Scientist: The target is 50S ribosomal protein L7ae from an Erysipelotrichaceae bacterium: MNSSSLQFLGLVKKAGAVVYGDALMESIRNKKVYVVLLSDRASERTKKQIKDKCTFYQIRLFEDVPGEVFTDFSGKTVAAFGIDNQKMASKIVRDEKR
The starting antibody Fv is: VH: EVQLVESGGGLVQPGGSLRLSCATSGYITDDYVNHWMRQAPGKGLEWVAGIMPGLGLSSYADSVKGRFTISVDKSKNTLYLQMNSLRAEDTAVYYCARQEPRKKNDHILGIDVWGQGTLVTVSS VL: DIQMTQSPSSLSASVGDRVTITCRASQDILLYLNWYQQKPGKAPKLLIYYTDNLHSGVPSRFSGSGSGTDYTLTISSLQPEDFATYYCQQSYFERLTFGAGTKVEIK

Co-folded model of the target and the binder:
Amino acid sequence: MNSSSLQFLGLVKKAGAVVYGDALMESIRNKKVYVVLLSDRASERTKKQIKDKCTFYQIRLFEDVPGEVFTDFSGKTVAAFGIDNQKMASKIVRDEKR
Amino acid sequence: EVQLVESGGGLVQPGGSLRLSCATSGYITDDYVNHWMRQAPGKGLEWVAGIMPGLGLSSYADSVKGRFTISVDKSKNTLYLQMNSLRAEDTAVYYCARQEPRKKNDHILGIDVWGQGTLVTVSS
Amino acid sequence: DIQMTQSPSSLSASVGDRVTITCRASQDILLYLNWYQQKPGKAPKLLIYYTDNLHSGVPSRFSGSGSGTDYTLTISSLQPEDFATYYCQQSYFERLTFGAGTKVEIK
């Protein structure tokens, strides 16, 4: 991901427009997230599970995102999170298209 | 080279059953969504079913749900469509197809490889 | 399920013409829109994926655009090999749906 998108993810997190943990997989299935971010620090098993779910349910996935982005989710580090705000997700998708 | 080859089409009476096969090569079926599509003579394309074997997940069009079953035999690299309770409206050319693999940070989920098709005719 | 309304159902055009085909989804599909070309007796071929990305080997005269519910396939200068039927297809849900097709014929 480019540096402007990484900075924008900080704003997405501060706005609380994120889904993570147990809720993430349900939100992928139900299309309640528009984009999923996957940490470069996630285990290979977790990476496979997230990739496969996003592939089957047709969710845009950004892989190998710097692990620093995945800290401070209610005091925890997560392997992945989704963006549940369509406008914020669309901005990232558009900015990464260029 | 990725290849998909359908077989098992033919003439069958209404209410009958038929199993279609799709020999797959050049990719690992577990990592892809594998599909059956169909096209009635002179008509448009219709999605029938999809399966991602690595997740054990499948989905069906409402028109075939409860009558058709999609499956994969990994040991034979073969995708199947079991069709039961066939109706005249199931008459079509059936294609197996692979959804394009996700590339790193890409939006790819198109249907990039299709078989040649196998004709199923449901007629009295 | 998402309905895909494709128009026109058919058109006649000459070599060199600019051709525009439209596709409307019954709800926002967030750019998850693909285009396929099919010639008689042949399997469909992927032309464009995710609204505007050309599939490998597709000539640059093909382009896609759109957002939300409204999407367009454009052929900037029609060639003899482009006479075929074109289908749009949404992949927003895993339950895929196609448009009814647009037949492009020689005038």
Where do they meet?

Colleague: HC, the heavy chain, covers the helix bearing Asp52 to Tyr57 and the following stretch, Gln58 to Asp64. LC, the light chain, reaches Lys31, Tyr34 and the helix from Gln86 to Lys97. Residues without HC or LC are the target's, and numbering is sequential along each chain. All structures and binding effects here are computed, not measured.

Scientist: The first step puts asparagine in place of LC Leu30, phenylalanine in place of LC Asp52 and alanine in place of LC Asn53. Is binding tighter or looser?

Colleague: Looser, by prediction. In CDR-L1, LC Asn30 trades packing on Tyr34 and Gln86 for a hydrogen bond to Gln86. In CDR-L2, the salt bridge to Lys97 disappears. Either loss could matter.

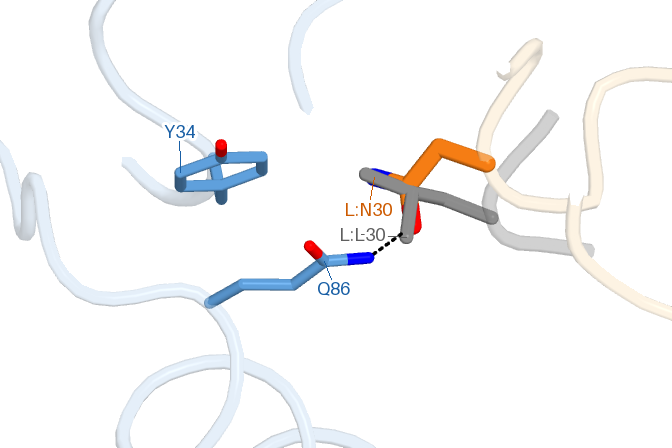
Asparagine in place of LC Leu30 near Tyr34 and Gln86, with the old side chain gray, the new orange and target residues blue. Each close-up shows one of several predicted models, with close polar atoms joined by dashes; the text follows the consensus of the predictions, so the two can differ.

Scientist: In the model, do leucine in place of HC Met52, serine in place of HC Gly54 and glutamate in place of HC Leu57 tighten or loosen the complex?

Colleague: They tighten it, and become the baseline, our best design so far. In CDR-H2, HC Glu57 keeps leucine's packing on Phe56 and Tyr57, adding a salt bridge to Lys53 and a hydrogen bond to Tyr57. HC Ser54 bonds to Asp52, while HC Leu52 holds Asp52 and Phe56 but releases Thr55. The polar additions plausibly help, though none is isolated.

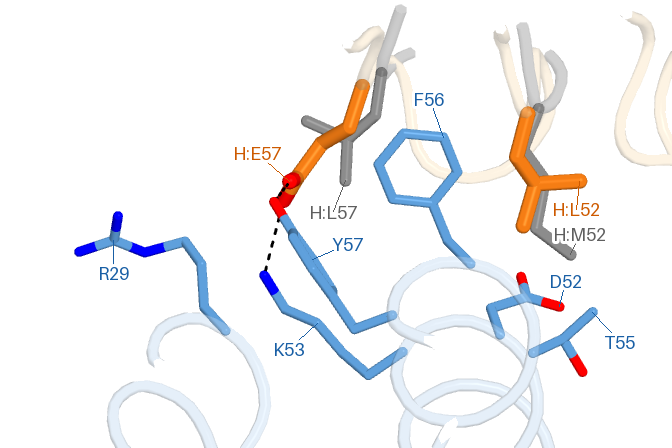
Glutamate in place of HC Leu57 and leucine in place of HC Met52, near Asp52, Lys53, Phe56 and Tyr57.

Scientist: Do glutamate in place of HC Gly50, isoleucine in place of LC Leu31 and serine in place of LC Tyr32 make a better binder?

Colleague: No, a far poorer one is predicted. HC Glu50 gains contact with Phe56, and LC Ile31 with Val93 and Lys97, but LC Ser32 loses tyrosine's hydrogen bond to the Arg60 backbone. Placing a charge against Phe56 may also be costly.

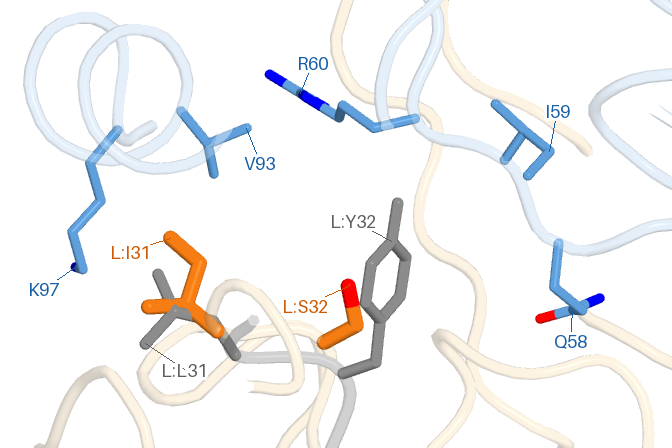
Serine in place of LC Tyr32 and isoleucine in place of LC Leu31, with Arg60, Val93 and Lys97.

Scientist: Should I expect a boost from asparagine in place of HC Ser54 and glycine in place of HC Ser59?

Colleague: No, expect a decline. HC Asn54 loses the bond to Asp52 and only grazes Lys48. HC position 59 brushes Phe56 either way, though glycine may make CDR-H2 more flexible.

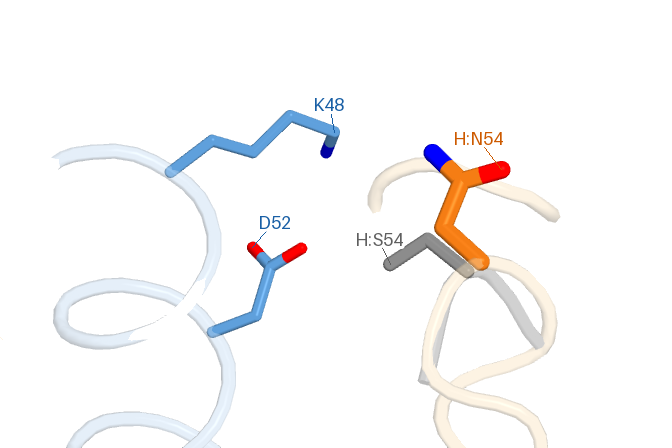
Asparagine in place of HC Ser54, with Lys48 and Asp52.

Scientist: Assume glycine in place of HC Ser59 again, with leucine in place of LC Tyr50. Does binding drop?

Colleague: Yes, it is predicted to. Tyrosine lightly touches Arg60, Val93 and Lys97, whereas LC Leu50 bonds to Lys97 through its backbone. These contacts explain little, and the recurring glycine is only a suspect.

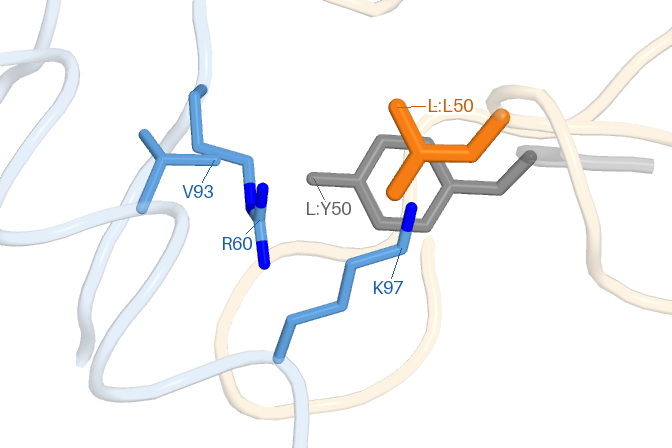
Leucine in place of LC Tyr50, with Arg60, Val93 and Lys97.

Scientist: With asparagine in place of HC His107 and glycine in place of LC Phe93, is the hold tighter or looser?

Colleague: Tighter in the prediction, so both join the baseline. In CDR-H3, histidine engages just Arg60. HC Asn107 packs on Arg60 and Leu61, bonds to the backbone of Ile59 and Leu61, and uses its own backbone to bond to Gln58. A small amide suits exposed backbone. In CDR-L3, LC Gly93 replaces packing on Lys31 with a backbone hydrogen bond. Either mutation may contribute, despite HC Ser54 losing its bond to Asp52.

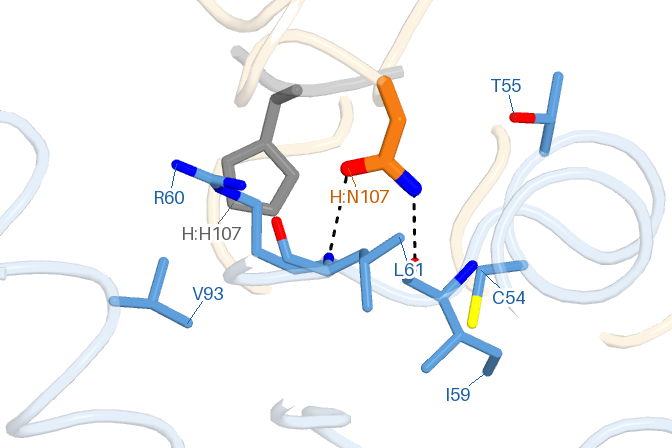
Asparagine in place of HC His107, near Ile59, Arg60 and Leu61.

Scientist: Does isoleucine in place of HC Leu55 tighten or loosen the modelled complex?

Colleague: Neither; it is about level, and the baseline stays. This CDR-H2 residue still lies against Asp52 and Lys53, and its lost Phe56 contact seems dispensable.

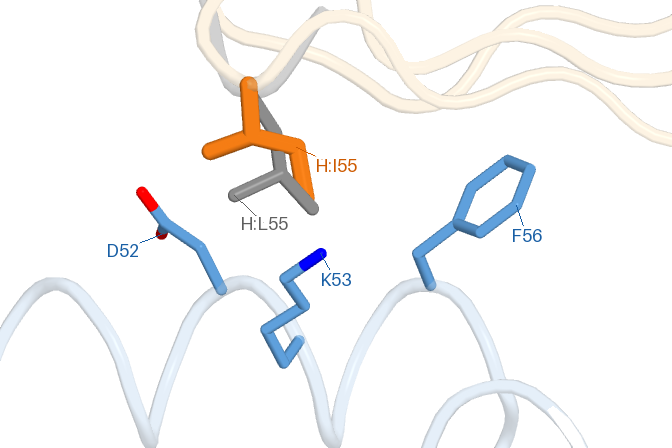
Isoleucine in place of HC Leu55, with Asp52, Lys53 and Phe56.

Scientist: Is the version with glutamine in place of HC Asn107 a better binder?

Colleague: No, it is predicted to be much poorer. The bonds to Gln58, Ile59 and Leu61 vanish, leaving only packing on Arg60. The amide is the same, so the extra methylene probably spoils its placement.

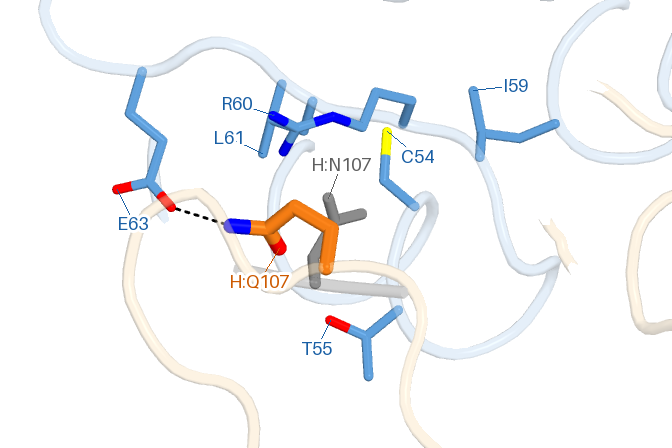
Glutamine in place of HC Asn107, with Ile59, Arg60 and Leu61.

Scientist: Should tyrosine in place of HC Ile108 boost binding?

Colleague: No, expect a steep decline. Isoleucine nestles against Gln58, Ile59 and Arg60, while tyrosine finds no lasting contact, and neighbouring HC Asn107 loses Leu61. The ring may not fit.

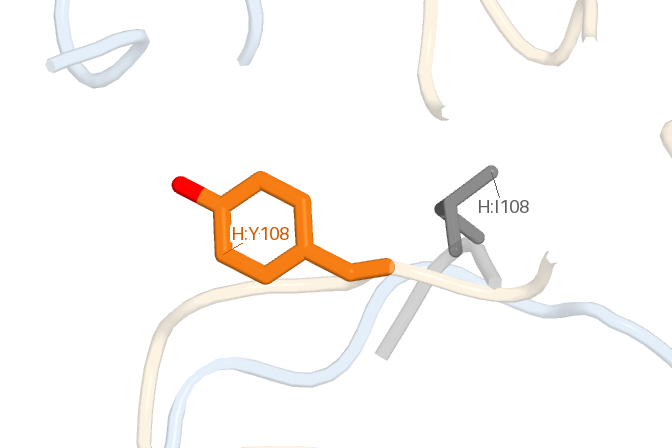
Tyrosine in place of HC Ile108, with the old binder overlaid on the new pose and no target residue near enough to draw.

Scientist: Suppose tyrosine in place of HC Glu57 and glutamate in place of HC Asn105. Does binding fall?

Colleague: Yes, sharply in the model. HC Tyr57 keeps the packing but swaps the Lys53 salt bridge for a hydrogen bond and no longer bonds to the target's Tyr57. In CDR-H3, HC Glu105 loses asparagine's bonds to Glu63 and brings negative charge toward an acidic patch. Both could hurt.

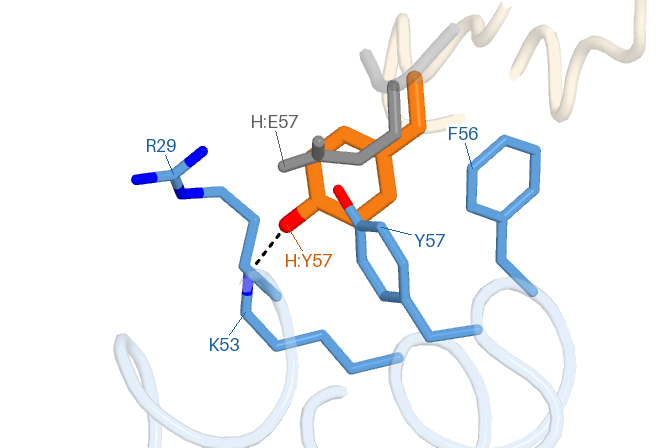
Tyrosine in place of HC Glu57, near Lys53, Phe56 and Tyr57.

Scientist: What about tyrosine in place of HC Leu52, histidine in place of HC Gln99 and glutamine in place of HC Asn105: tighter or looser?

Colleague: Looser, as computed. HC Tyr52 adds a bond to Asp52 and packing on Thr55, and HC position 99 stays peripheral. HC Gln105, like glutamate, loses the Glu63 bonds, hinting that length matters there.

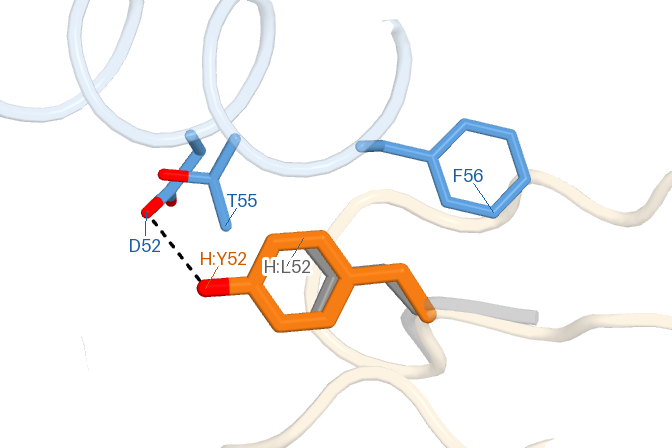
Tyrosine in place of HC Leu52, with Asp52, Thr55 and Phe56.

Scientist: In the model, what does alanine in place of LC Gly93 do to the complex?

Colleague: It loosens it. Backbone bonds to Lys31 from both this position and LC Ser91 disappear. Even a methyl group may disturb the shape CDR-L3 adopts with glycine.

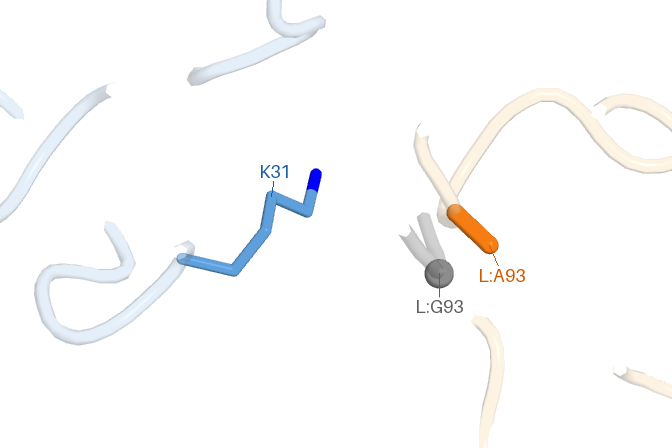
Alanine in place of LC Gly93, with Lys31.

Scientist: Does tyrosine in place of LC Asn53 give a better binder?

Colleague: No, the predictions are on par, so the baseline stands. A hydrogen bond to Lys97 gives way to packing on Arg98 and a bond to its backbone, apparently an even trade.

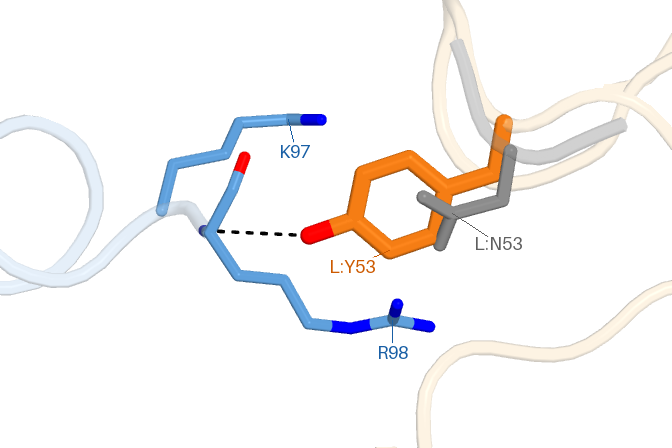
Tyrosine in place of LC Asn53, with Lys97 and Arg98.

Scientist: Can I expect a gain from glycine in place of HC Ser54 and tryptophan in place of HC Leu109?

Colleague: No, expect a large decline. HC Ser54 has only a faint Asp52 contact to lose. HC Trp109 presses on Thr55 and Gln58 but loses the backbone bond to Gln58, and HC Ile108 leaves Gln58 and Ile59. Bulk displacing CDR-H3 seems the likelier cause.

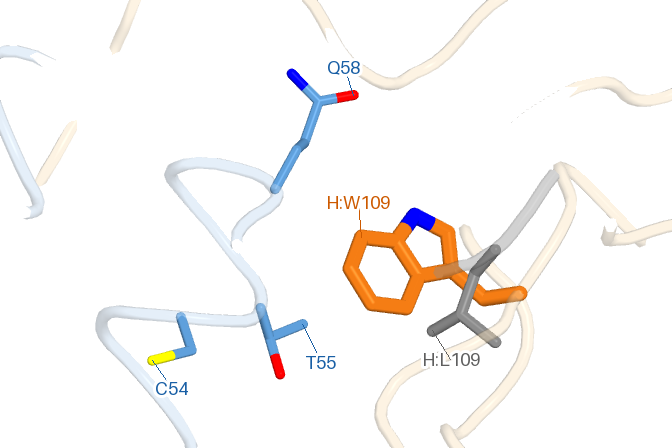
Tryptophan in place of HC Leu109, near Thr55 and Gln58.

Scientist: Assume threonine in place of HC Asn107 and leucine in place of HC Ile108. Is a drop predicted?

Colleague: Yes, a large one. Both keep their packing partners, but HC Thr107 makes none of asparagine's hydrogen bonds. That echoes glutamine there, although leucine cannot be cleared.

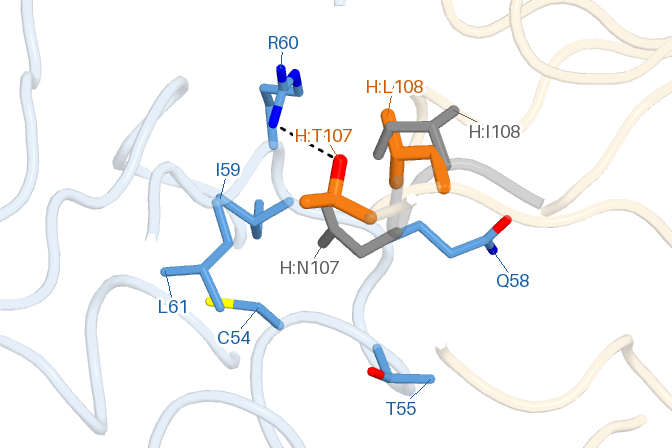
Threonine in place of HC Asn107 and leucine in place of HC Ile108, along Gln58 to Leu61.

Scientist: Do tyrosine in place of HC Arg102 and histidine in place of HC Ile108 bind more tightly or more loosely?

Colleague: Far more loosely, by prediction. HC Tyr102 bonds to the Leu61 backbone but gives up arginine's salt bridge to Glu63 and packing on Lys51. HC His108, like tyrosine there, loses contact, and HC Asn107 again releases Leu61, suggesting rings fit position 108 poorly.

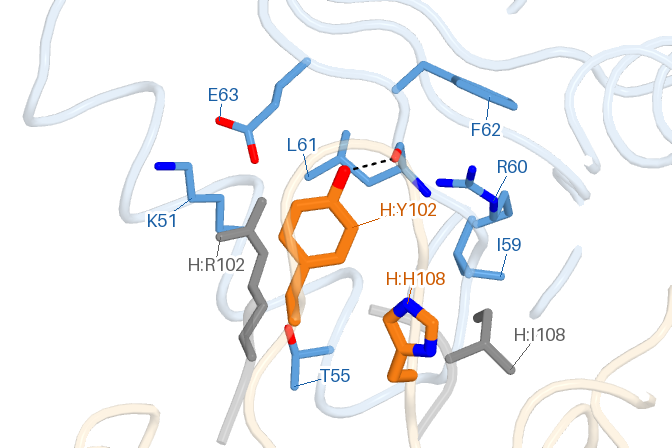
Tyrosine in place of HC Arg102 and histidine in place of HC Ile108, with Lys51, Arg60, Leu61 and Glu63.

Scientist: Does asparagine in place of LC Tyr32 tighten or loosen the modelled complex?

Colleague: It tightens it and joins the baseline. The hydrogen bond moves from the backbone of Arg60 to that of Gln58, and LC Leu31 gains packing on Val93. Asparagine may let CDR-L1 settle closer while still reaching the backbone, which the earlier serine does not.

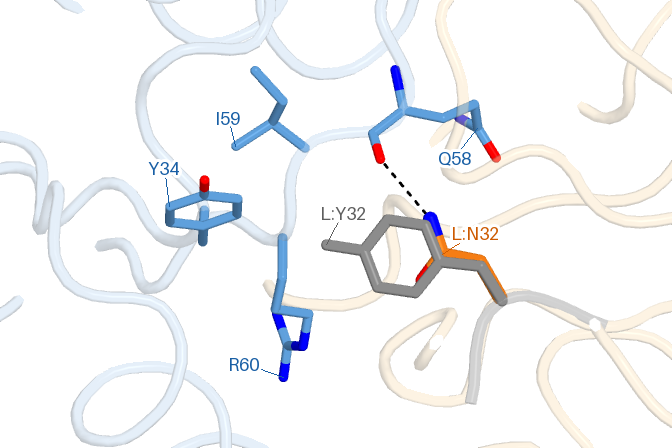
Asparagine in place of LC Tyr32, near Gln58, Ile59 and Arg60.

Scientist: Do serine in place of HC Pro101 and leucine in place of LC Glu94 improve the binder?

Colleague: No, it is predicted to be poorer. LC Leu94 packs on Phe56 and Tyr57, where glutamate merely grazes Lys31. HC Ser101 gains little, while HC Arg102 loses Lys51 and its Glu63 salt bridge, and HC Gln99 its bond to Thr55. Proline may be bracing CDR-H3.

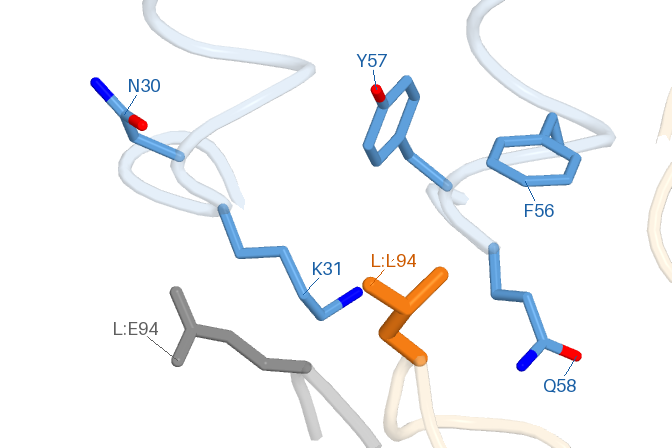
Leucine in place of LC Glu94, with Lys31, Phe56 and Tyr57.

Scientist: Which design is best overall?

Colleague: The one carrying HC Leu52, Ser54, Glu57 and Asn107, plus LC Asn32 and Gly93. It is predicted to bind far better than the start, with a confidently modelled interface: VH: EVQLVESGGGLVQPGGSLRLSCATSGYITDDYVNHWMRQAPGKGLEWVAGILPSLGESSYADSVKGRFTISVDKSKNTLYLQMNSLRAEDTAVYYCARQEPRKKNDNILGIDVWGQGTLVTVSS VL: DIQMTQSPSSLSASVGDRVTITCRASQDILLNLNWYQQKPGKAPKLLIYYTDNLHSGVPSRFSGSGSGTDYTLTISSLQPEDFATYYCQQSYGERLTFGAGTKVEIK

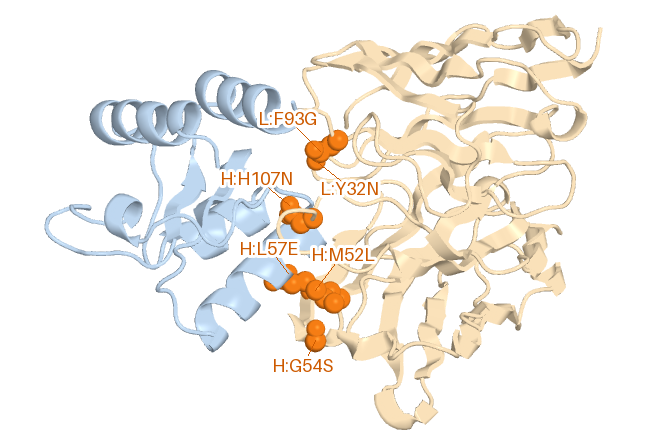
The final complex, with the target pale blue, the binder pale orange and side chains differing from the start as orange spheres.

Scientist: What does this target want from a binder?

Colleague: The predictions favor well-placed hydrogen bonds along Gln58 to Glu63. Single mutations give the clearest support to asparagine at HC 107 and LC 32, isoleucine over tyrosine at HC 108, and glycine over alanine at LC 93. Combined mutations suggest keeping HC Asn105, Pro101 and Leu109, aliphatic packing around Asp52 and Phe56, and complementary charges: HC Glu57 for Lys53, HC Arg102 for Glu63 and LC Asp52 for Lys97. HC 55 and LC 53 tolerate the swaps tried. The predictions disfavor rings at HC 108 and probably 109, longer side chains at HC 107 and probably 105, and extra packing that costs these hydrogen bonds.